An arginine on a strand of the target, a DUF1330 domain-containing protein from Bacteroidota, lies against a loop of the starting minibinder, at a site that also includes aromatic side chains and parts of the target's helices.

Target sequence: MDDYIINVGKIEEWQMIKDIPSLDELFQRAKRVLVGGGTVALVREQRDGTSYRFEEFTNLDDFETYKRNVYKYLVE

Starting binder sequence: SYSTKEKLRILYEVEDRLEKRFGKKFNKLSEEEAERAAQEELEKMGIPLFDSEEEARNFQKVFPGFPFKAANQ

Predicted structure:
Amino acid sequence: MDDYIINVGKIEEWQMIKDIPSLDELFQRAKRVLVGGGTVALVREQRDGTSYRFEEFTNLDDFETYKRNVYKYLVE
Amino acid sequence: SYSTKEKLRILYEVEDRLEKRFGKKFNKLSEEEAERAAQEELEKMGIPLFDSEEEARNFQKVFPGFPFKAANQ
Repeated sequence: MDDYIINVGKIEEWQMIKDIPSLDELFQRAKRVLVGGGTVALVREQRDGTSYRFEEFTNLDDFETYKRNVYKYLVE
Repeated sequence: SYSTKEKLRILYEVEDRLEKRFGKKFNKLSEEEAERAAQEELEKMGIPLFDSEEEARNFQKVFPGFPFKAANQ
């Protein structure tokens, strides 16, 4: 079972330009990983290409809460 | 106060300053060390980033993963 890695900096870029299709695709892929018993990890990528892993989800409820917060901001 | 886009730019700038200051050690800082260093950078910039602790917590729910809490007291 592989981890699915989400770079939150990329989500922030998509939030700023309201690229909803890209957000939708990412969250659909992450949901499939969680349903399949995998882990979704949040990272923040640094300029040198390394990443700081700060959050892991293994259940849908916690991840859906994060997703809701991401999309809530787009309404404004 | 600052718009959300302005707050993100400021936090990216703080992150850039910390990465320059600590180099490869940046990823090894404890949460407390990173928080202290970030507050030092915000103070140097003279910026009260948030009006309340509640605002800071809500912001972090949407934009998580900065290695520091951007608390304004």

All structures and binding changes here come from a model's assessment of each interface, so they are computed rather than measured. Each mutant is made from the best design so far, and substitutions are always in the binder.

Problem: Binder Lys69 sits in a loop with no steady target contact. Predicted gain, loss or no change from p.Lys69Leu?

Solution: A predicted gain, and the substitution is kept. Leu69 makes no steady contact either, but binder Pro67 now rests against target Tyr52, while binder Asn27 loses its hydrogen bond to target Gln46. The benefit may come indirectly, through loop shape.

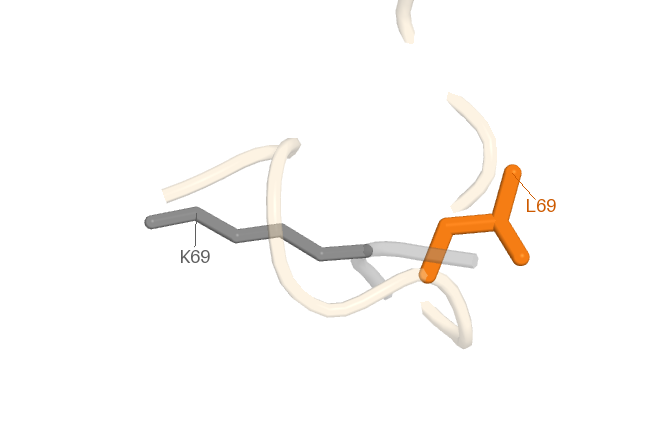
p.Lys69Leu, with the old side chain gray and the new orange; target residues, blue in close-ups, are too distant to appear. Throughout, dashed lines are the polar contacts of just the one model drawn; some don't hold up in repeat predictions, and the text doesn't count them.

Problem: Binder loop residue Pro64 nestles against target Phe54 and Tyr66, and its backbone hydrogen-bonds to target Arg44. Does p.Pro64Trp strengthen predicted binding?

Solution: No, predicted binding gets much weaker. The model cannot place this mutant reliably. Tryptophan is probably too bulky here, and it lacks proline's backbone constraint.

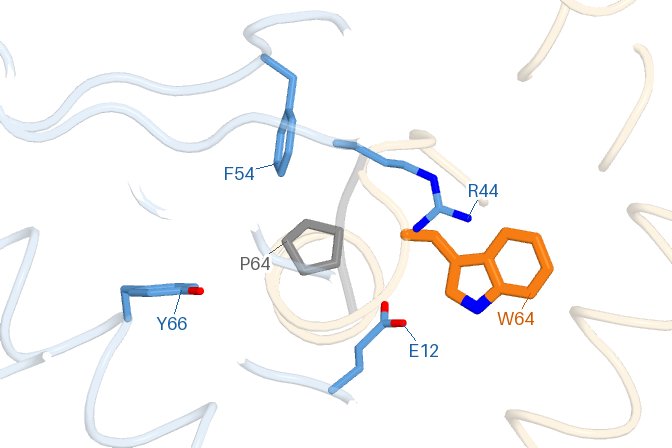
p.Pro64Trp with target Glu12, Arg44, Phe54 and Tyr66.

Problem: In the binder's first helix, Lys5 touches target Met16 and Tyr12 hydrogen-bonds to target Glu12; binder loop residue Gly65 makes a backbone hydrogen bond to target Arg44. Would p.Lys5Arg, p.Tyr12Phe and p.Gly65Ala strengthen the modelled grip?

Solution: No, they greatly weaken the modelled grip, leaving no dependable pose. Removing tyrosine's hydroxyl or crowding the glycine position could be responsible, but the effects cannot be separated.

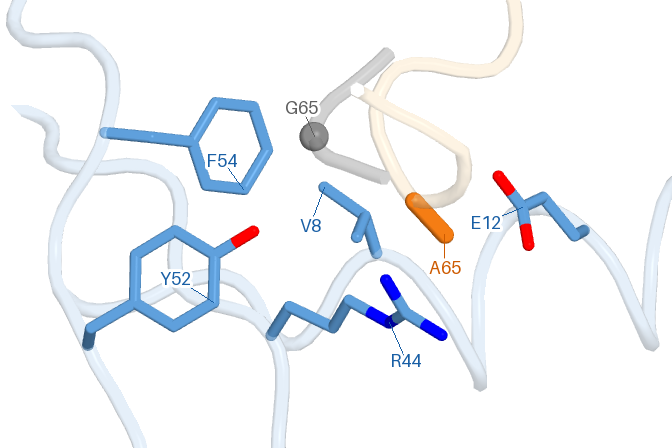
p.Gly65Ala with target Val8, Glu12, Arg44, Tyr52 and Phe54.

Problem: Binder Glu19, in the first helix, touches target Arg47. In the loop, Pro64 meets target Arg44, Phe54 and Tyr66, and binder Pro67 meets target Tyr52. How does predicted affinity change with p.Glu19Gln, p.Pro64Glu and p.Pro67Gln?

Solution: Predicted affinity falls sharply, and the binder's placement becomes uncertain. Replacing both prolines with flexible polar residues may loosen the loop and spoil its fit against the aromatic rings.

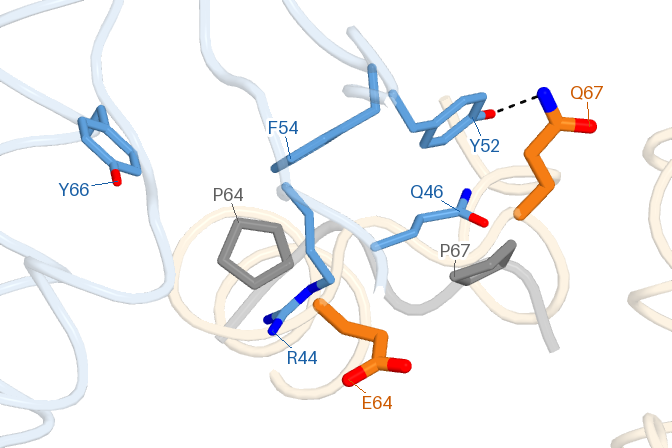
p.Pro64Glu and p.Pro67Gln with target Arg44, Tyr52, Phe54 and Tyr66.

Problem: In the binder's first helix, Thr4 touches target Tyr73 and Asp16 forms a salt bridge with target Arg47; Glu31, in its third helix, has no steady contact. Is the p.Thr4Trp, p.Asp16Glu and p.Glu31Pro mutant predicted to strengthen or weaken binding?

Solution: It is predicted to strengthen binding greatly, and all three are kept. Trp4 spreads across target Gln15, Met16 and Tyr73, Glu16 only grazes target Arg47, and Pro31 makes no steady contact. Binder Lys5 gains a hydrogen bond to the backbone of target Met16, binder Arg9 meets that methionine, and binder Glu19 gains a salt bridge to target Arg47. Tryptophan's broad ring plausibly helps by burying more surface, though no substitution is isolated.

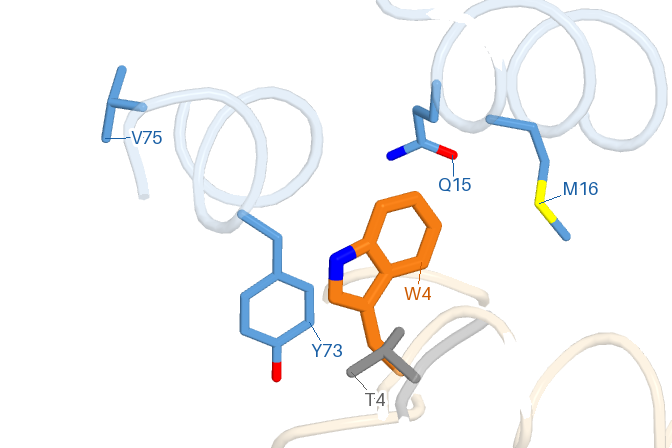
p.Thr4Trp with target Gln15, Met16, Tyr73 and Val75.

Problem: Binder Arg9, in the first helix, leans on target Met16. What is the predicted binding outcome of p.Arg9Lys?

Solution: No meaningful shift is predicted, so Arg9 stays. Lysine keeps the contact, probably because it offers a similar hydrocarbon stem.

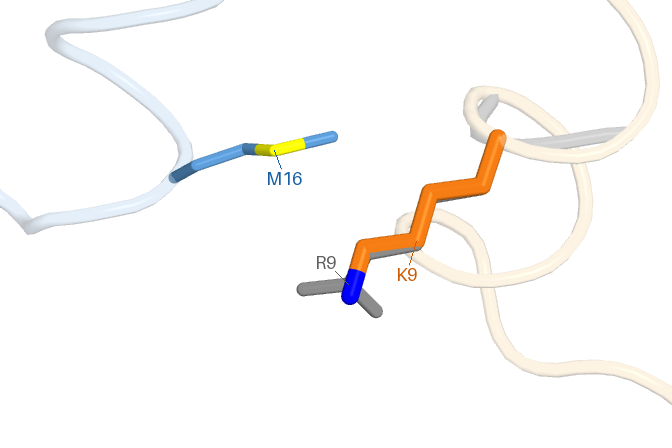
p.Arg9Lys with target Met16.

Problem: Binder loop residue Phe66 lies against target Arg44. Predicted gain, loss or no change from p.Phe66Asn?

Solution: A large predicted loss. Asn66 scarcely reaches the arginine; binder Lys61 also loses contact with target Asn69, and binder Pro67 with target Tyr52. A small polar amide probably cannot cover the arginine as a flat ring does.

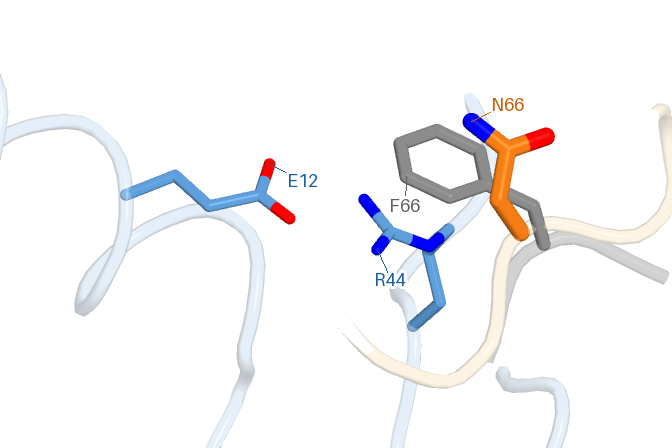
p.Phe66Asn with target Glu12 and Arg44.

Problem: Binder Trp4 covers target Gln15, Met16 and Tyr73, while binder Phe66 and Pro67 touch target Arg44 and Tyr52, respectively. Do p.Trp4Thr, p.Phe66Leu and p.Pro67Val strengthen predicted binding?

Solution: No, predicted binding gets far weaker, and no trustworthy arrangement emerges. Packing may suffer at the helix and the loop together.

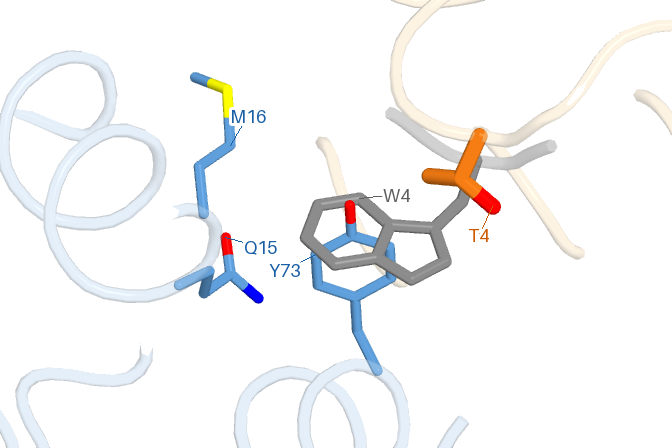
p.Trp4Thr with target Gln15, Met16 and Tyr73.

Problem: Binder Glu16 brushes target Arg47, Asn27 in the binder's second helix hydrogen-bonds to target Gln46, and binder Phe66 covers target Arg44. Would p.Glu16Ala, p.Asn27Val and p.Phe66Met strengthen the modelled grip?

Solution: No, they weaken the modelled grip. Ala16 remains marginal, Val27 trades the hydrogen bond for simple packing, and Met66 still touches target Arg44. The missing bond or the missing ring could explain the decline.

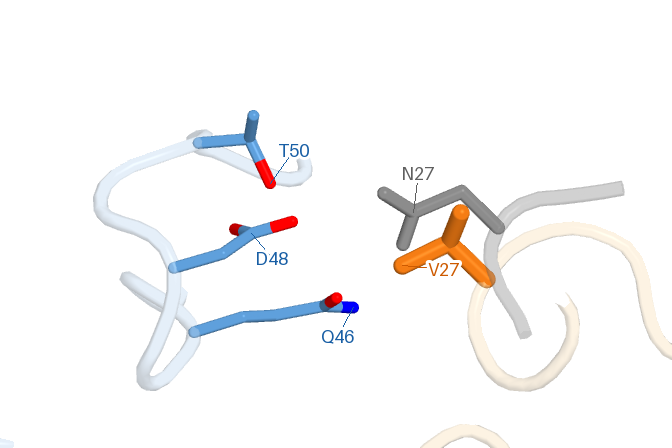
p.Asn27Val with target Gln46, Asp48 and Thr50.

Problem: Binder Glu19 pairs with target Arg47, Lys61 in the binder's fourth helix touches target Asn69, and binder loop residue Phe63 meets target Glu12, Gln15 and Tyr73. How does predicted affinity change with p.Glu19Gln, p.Lys61Glu and p.Phe63Leu?

Solution: Predicted affinity falls steeply. Neutral Gln19 loses the salt bridge, Glu61 hardly reaches target Asn69, and Leu63 loses target Gln15. Binder Arg9, Val62 and Pro64 also part from target Met16, Lys72 and Tyr66, respectively, suggesting widespread loosening with no single identifiable cause.

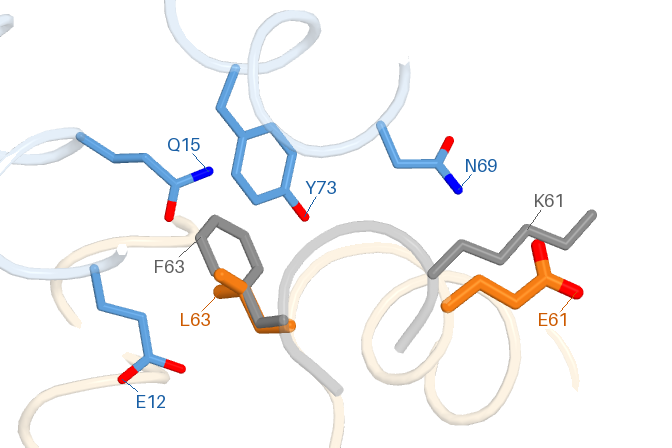
p.Phe63Leu and p.Lys61Glu with target Glu12, Gln15, Asn69 and Tyr73.

Problem: Binder Glu16 skims target Arg47, binder Phe63 meets target Glu12, Gln15 and Tyr73, and binder Pro67 touches target Tyr52. Are p.Glu16Pro, p.Phe63His and p.Pro67Lys predicted to strengthen or weaken binding?

Solution: They are predicted to weaken it severely, with no reliable placement. Proline may disrupt the first helix, while the more polar loop residues may pack poorly.

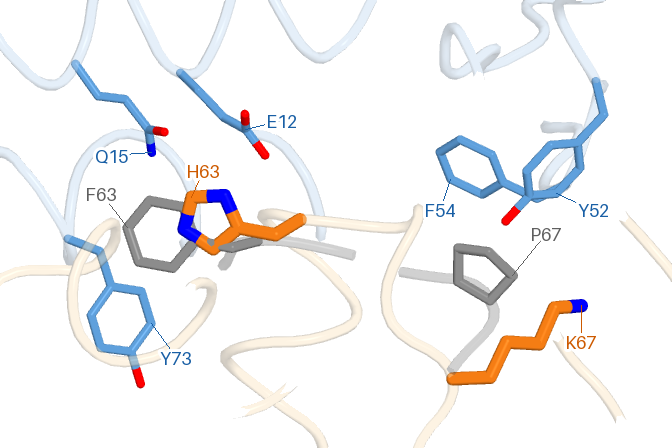
p.Phe63His and p.Pro67Lys with target Glu12, Gln15, Tyr52 and Tyr73.

Problem: The backbone of binder Gly65 hydrogen-bonds to target Arg44. What is the predicted binding outcome of p.Gly65Ser?

Solution: A large predicted reduction. Ser65 keeps that bond, touches target Val8 and Arg44, and hydrogen-bonds to target Glu12. Binder Trp4 also reaches target Leu74, and binder Glu15 pairs with target Arg44. However, binder Pro64 loses its backbone bond to that arginine, and binder Lys61 and Pro67 lose their packing. A side chain here probably distorts the loop, costing more than the added contacts return.

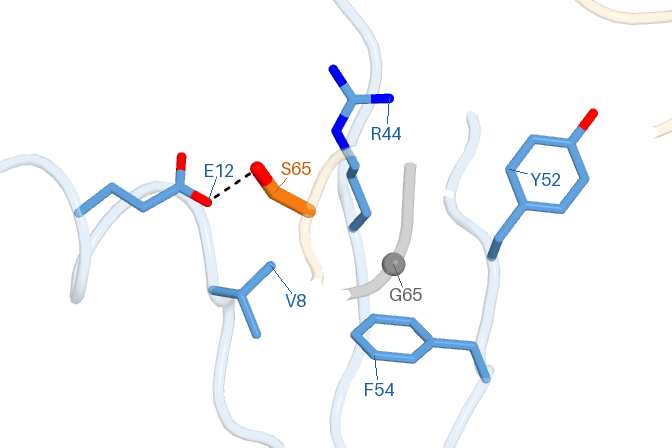
p.Gly65Ser with target Val8, Glu12, Arg44, Tyr52 and Phe54.

Problem: The ring of binder Phe66 rests on target Arg44. Predicted gain, loss or no change from p.Phe66Met alone?

Solution: A predicted loss. Methionine keeps the contact, but its flexible chain probably matches arginine's flat, charged group less well than a ring.

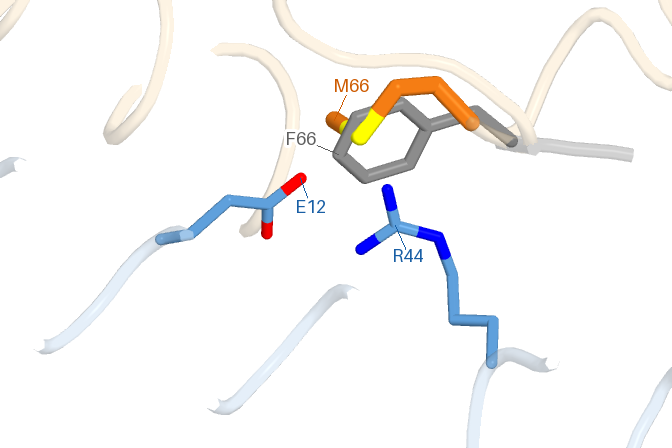
p.Phe66Met with target Glu12 and Arg44.

Problem: Binder Arg9 touches target Met16. Does the charge reversal p.Arg9Glu strengthen predicted binding?

Solution: No, predicted binding stays about the same, and Arg9 remains. Glutamate, like lysine, keeps the contact, suggesting that charge matters little beside this methionine.

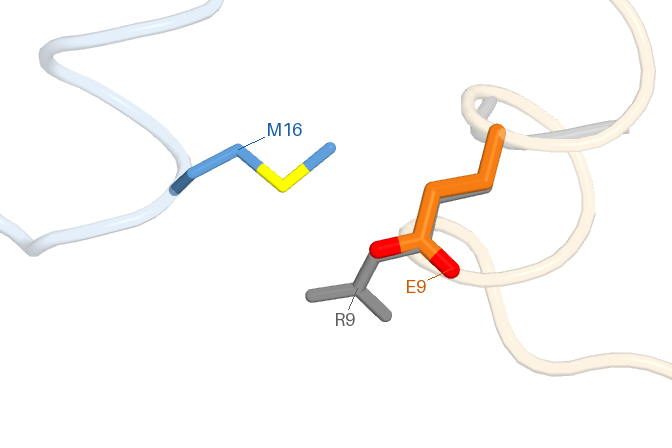
p.Arg9Glu with target Met16.

Problem: Binder Glu15, in the first helix, forms a salt bridge with target Arg47. Would p.Glu15Arg strengthen the modelled grip?

Solution: No, modelled binding stays roughly where it was, and Glu15 remains. Arg15 approaches the like charge of target Arg44 but hydrogen-bonds to the backbone of target Glu45. That bond may offset the less favorable charge.

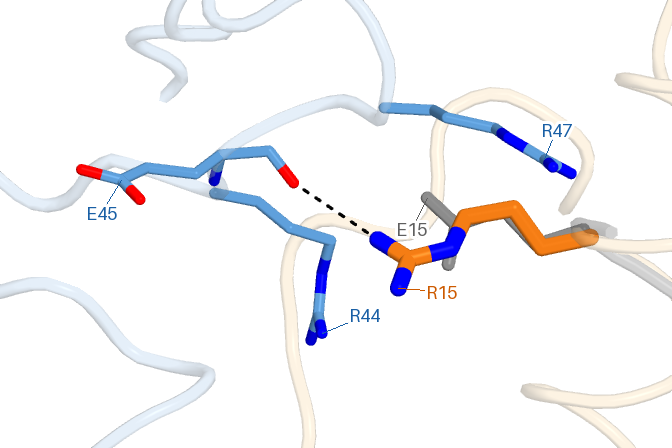
p.Glu15Arg with target Arg44, Glu45 and Arg47.

Problem: Binder Phe66 sits against target Arg44. Is p.Phe66Leu alone predicted to strengthen or weaken binding?

Solution: It is predicted to weaken binding. Leucine still meets the arginine, binder Tyr12 and Phe59 gain packing against target Glu12 and Tyr73, respectively, and binder Glu16 pairs with target Arg47. As with methionine, nonpolar bulk seems only a partial replacement for the ring.

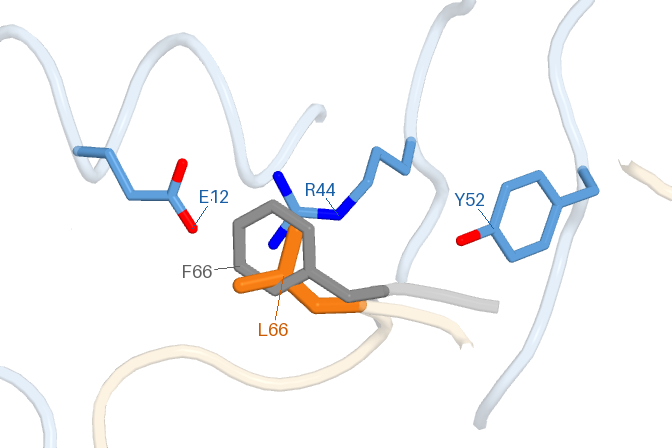
p.Phe66Leu with target Glu12, Arg44 and Tyr52.

Problem: Binder Pro48 lies in a loop without steady target contact. How does predicted affinity change with p.Pro48Asn?

Solution: Predicted affinity rises, and the substitution is kept. Asn48 also lacks steady contact, and binder Arg9 leaves target Met16. The contacts do not explain this gain.

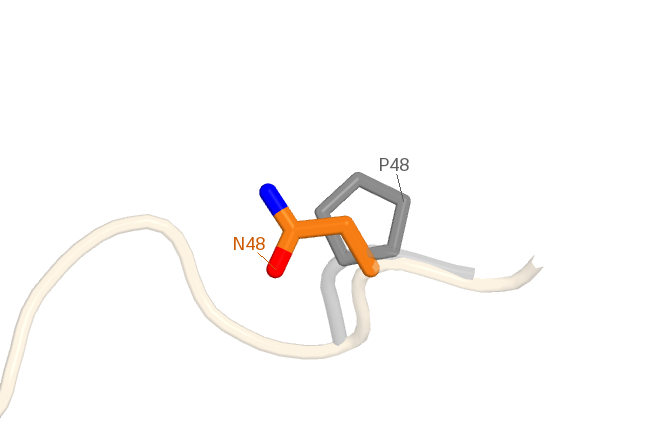
p.Pro48Asn, with no target residue near enough to draw.

The best design overall carries p.Thr4Trp, p.Asp16Glu, p.Glu31Pro, p.Pro48Asn and p.Lys69Leu. Its interface is confidently modelled, and its predicted binding is far better than at the start.

Final binder sequence: SYSWKEKLRILYEVEERLEKRFGKKFNKLSPEEAERAAQEELEKMGINLFDSEEEARNFQKVFPGFPFLAANQ

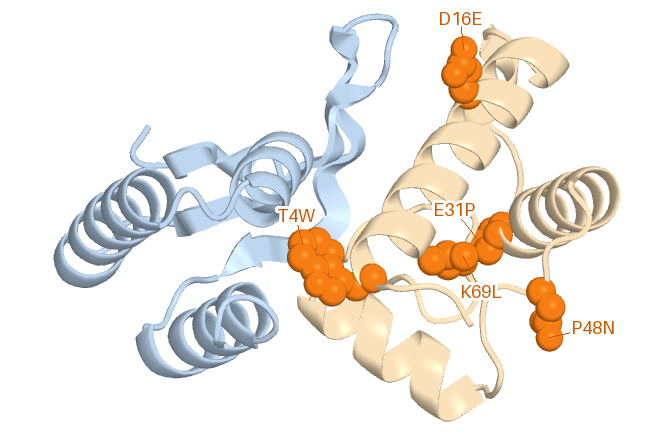
The final complex, with the target pale blue, the binder pale orange and side chains that differ from the start as orange spheres.

The predictions favor preserving the binder loop from Phe63 to Pro67. The clearest preferences are compact Pro64 against target Phe54 and Tyr66, glycine at binder position 65, and an aromatic ring at 66; together these hold target Arg44 through backbone hydrogen bonds and packing. Support for binder Phe63 against target Tyr73, and binder Pro67 against target Tyr52, comes only from combined substitutions.

With the same caveat, the predictions favor a large aromatic residue at binder position 4 over target Gln15, Met16 and Tyr73. They also favor acidic residues at binder positions 16 and 19, both paired with target Arg47 in the final model, and hydrogen-bonding side chains at 12 and 27 for target Glu12 and Gln46. Binder positions 9 and 15 tolerate either charge, and loop positions outside the interface can bring gains. The changes to avoid are great bulk at binder position 64, a side chain at 65, and loss of the ring at 66, especially to a small polar residue.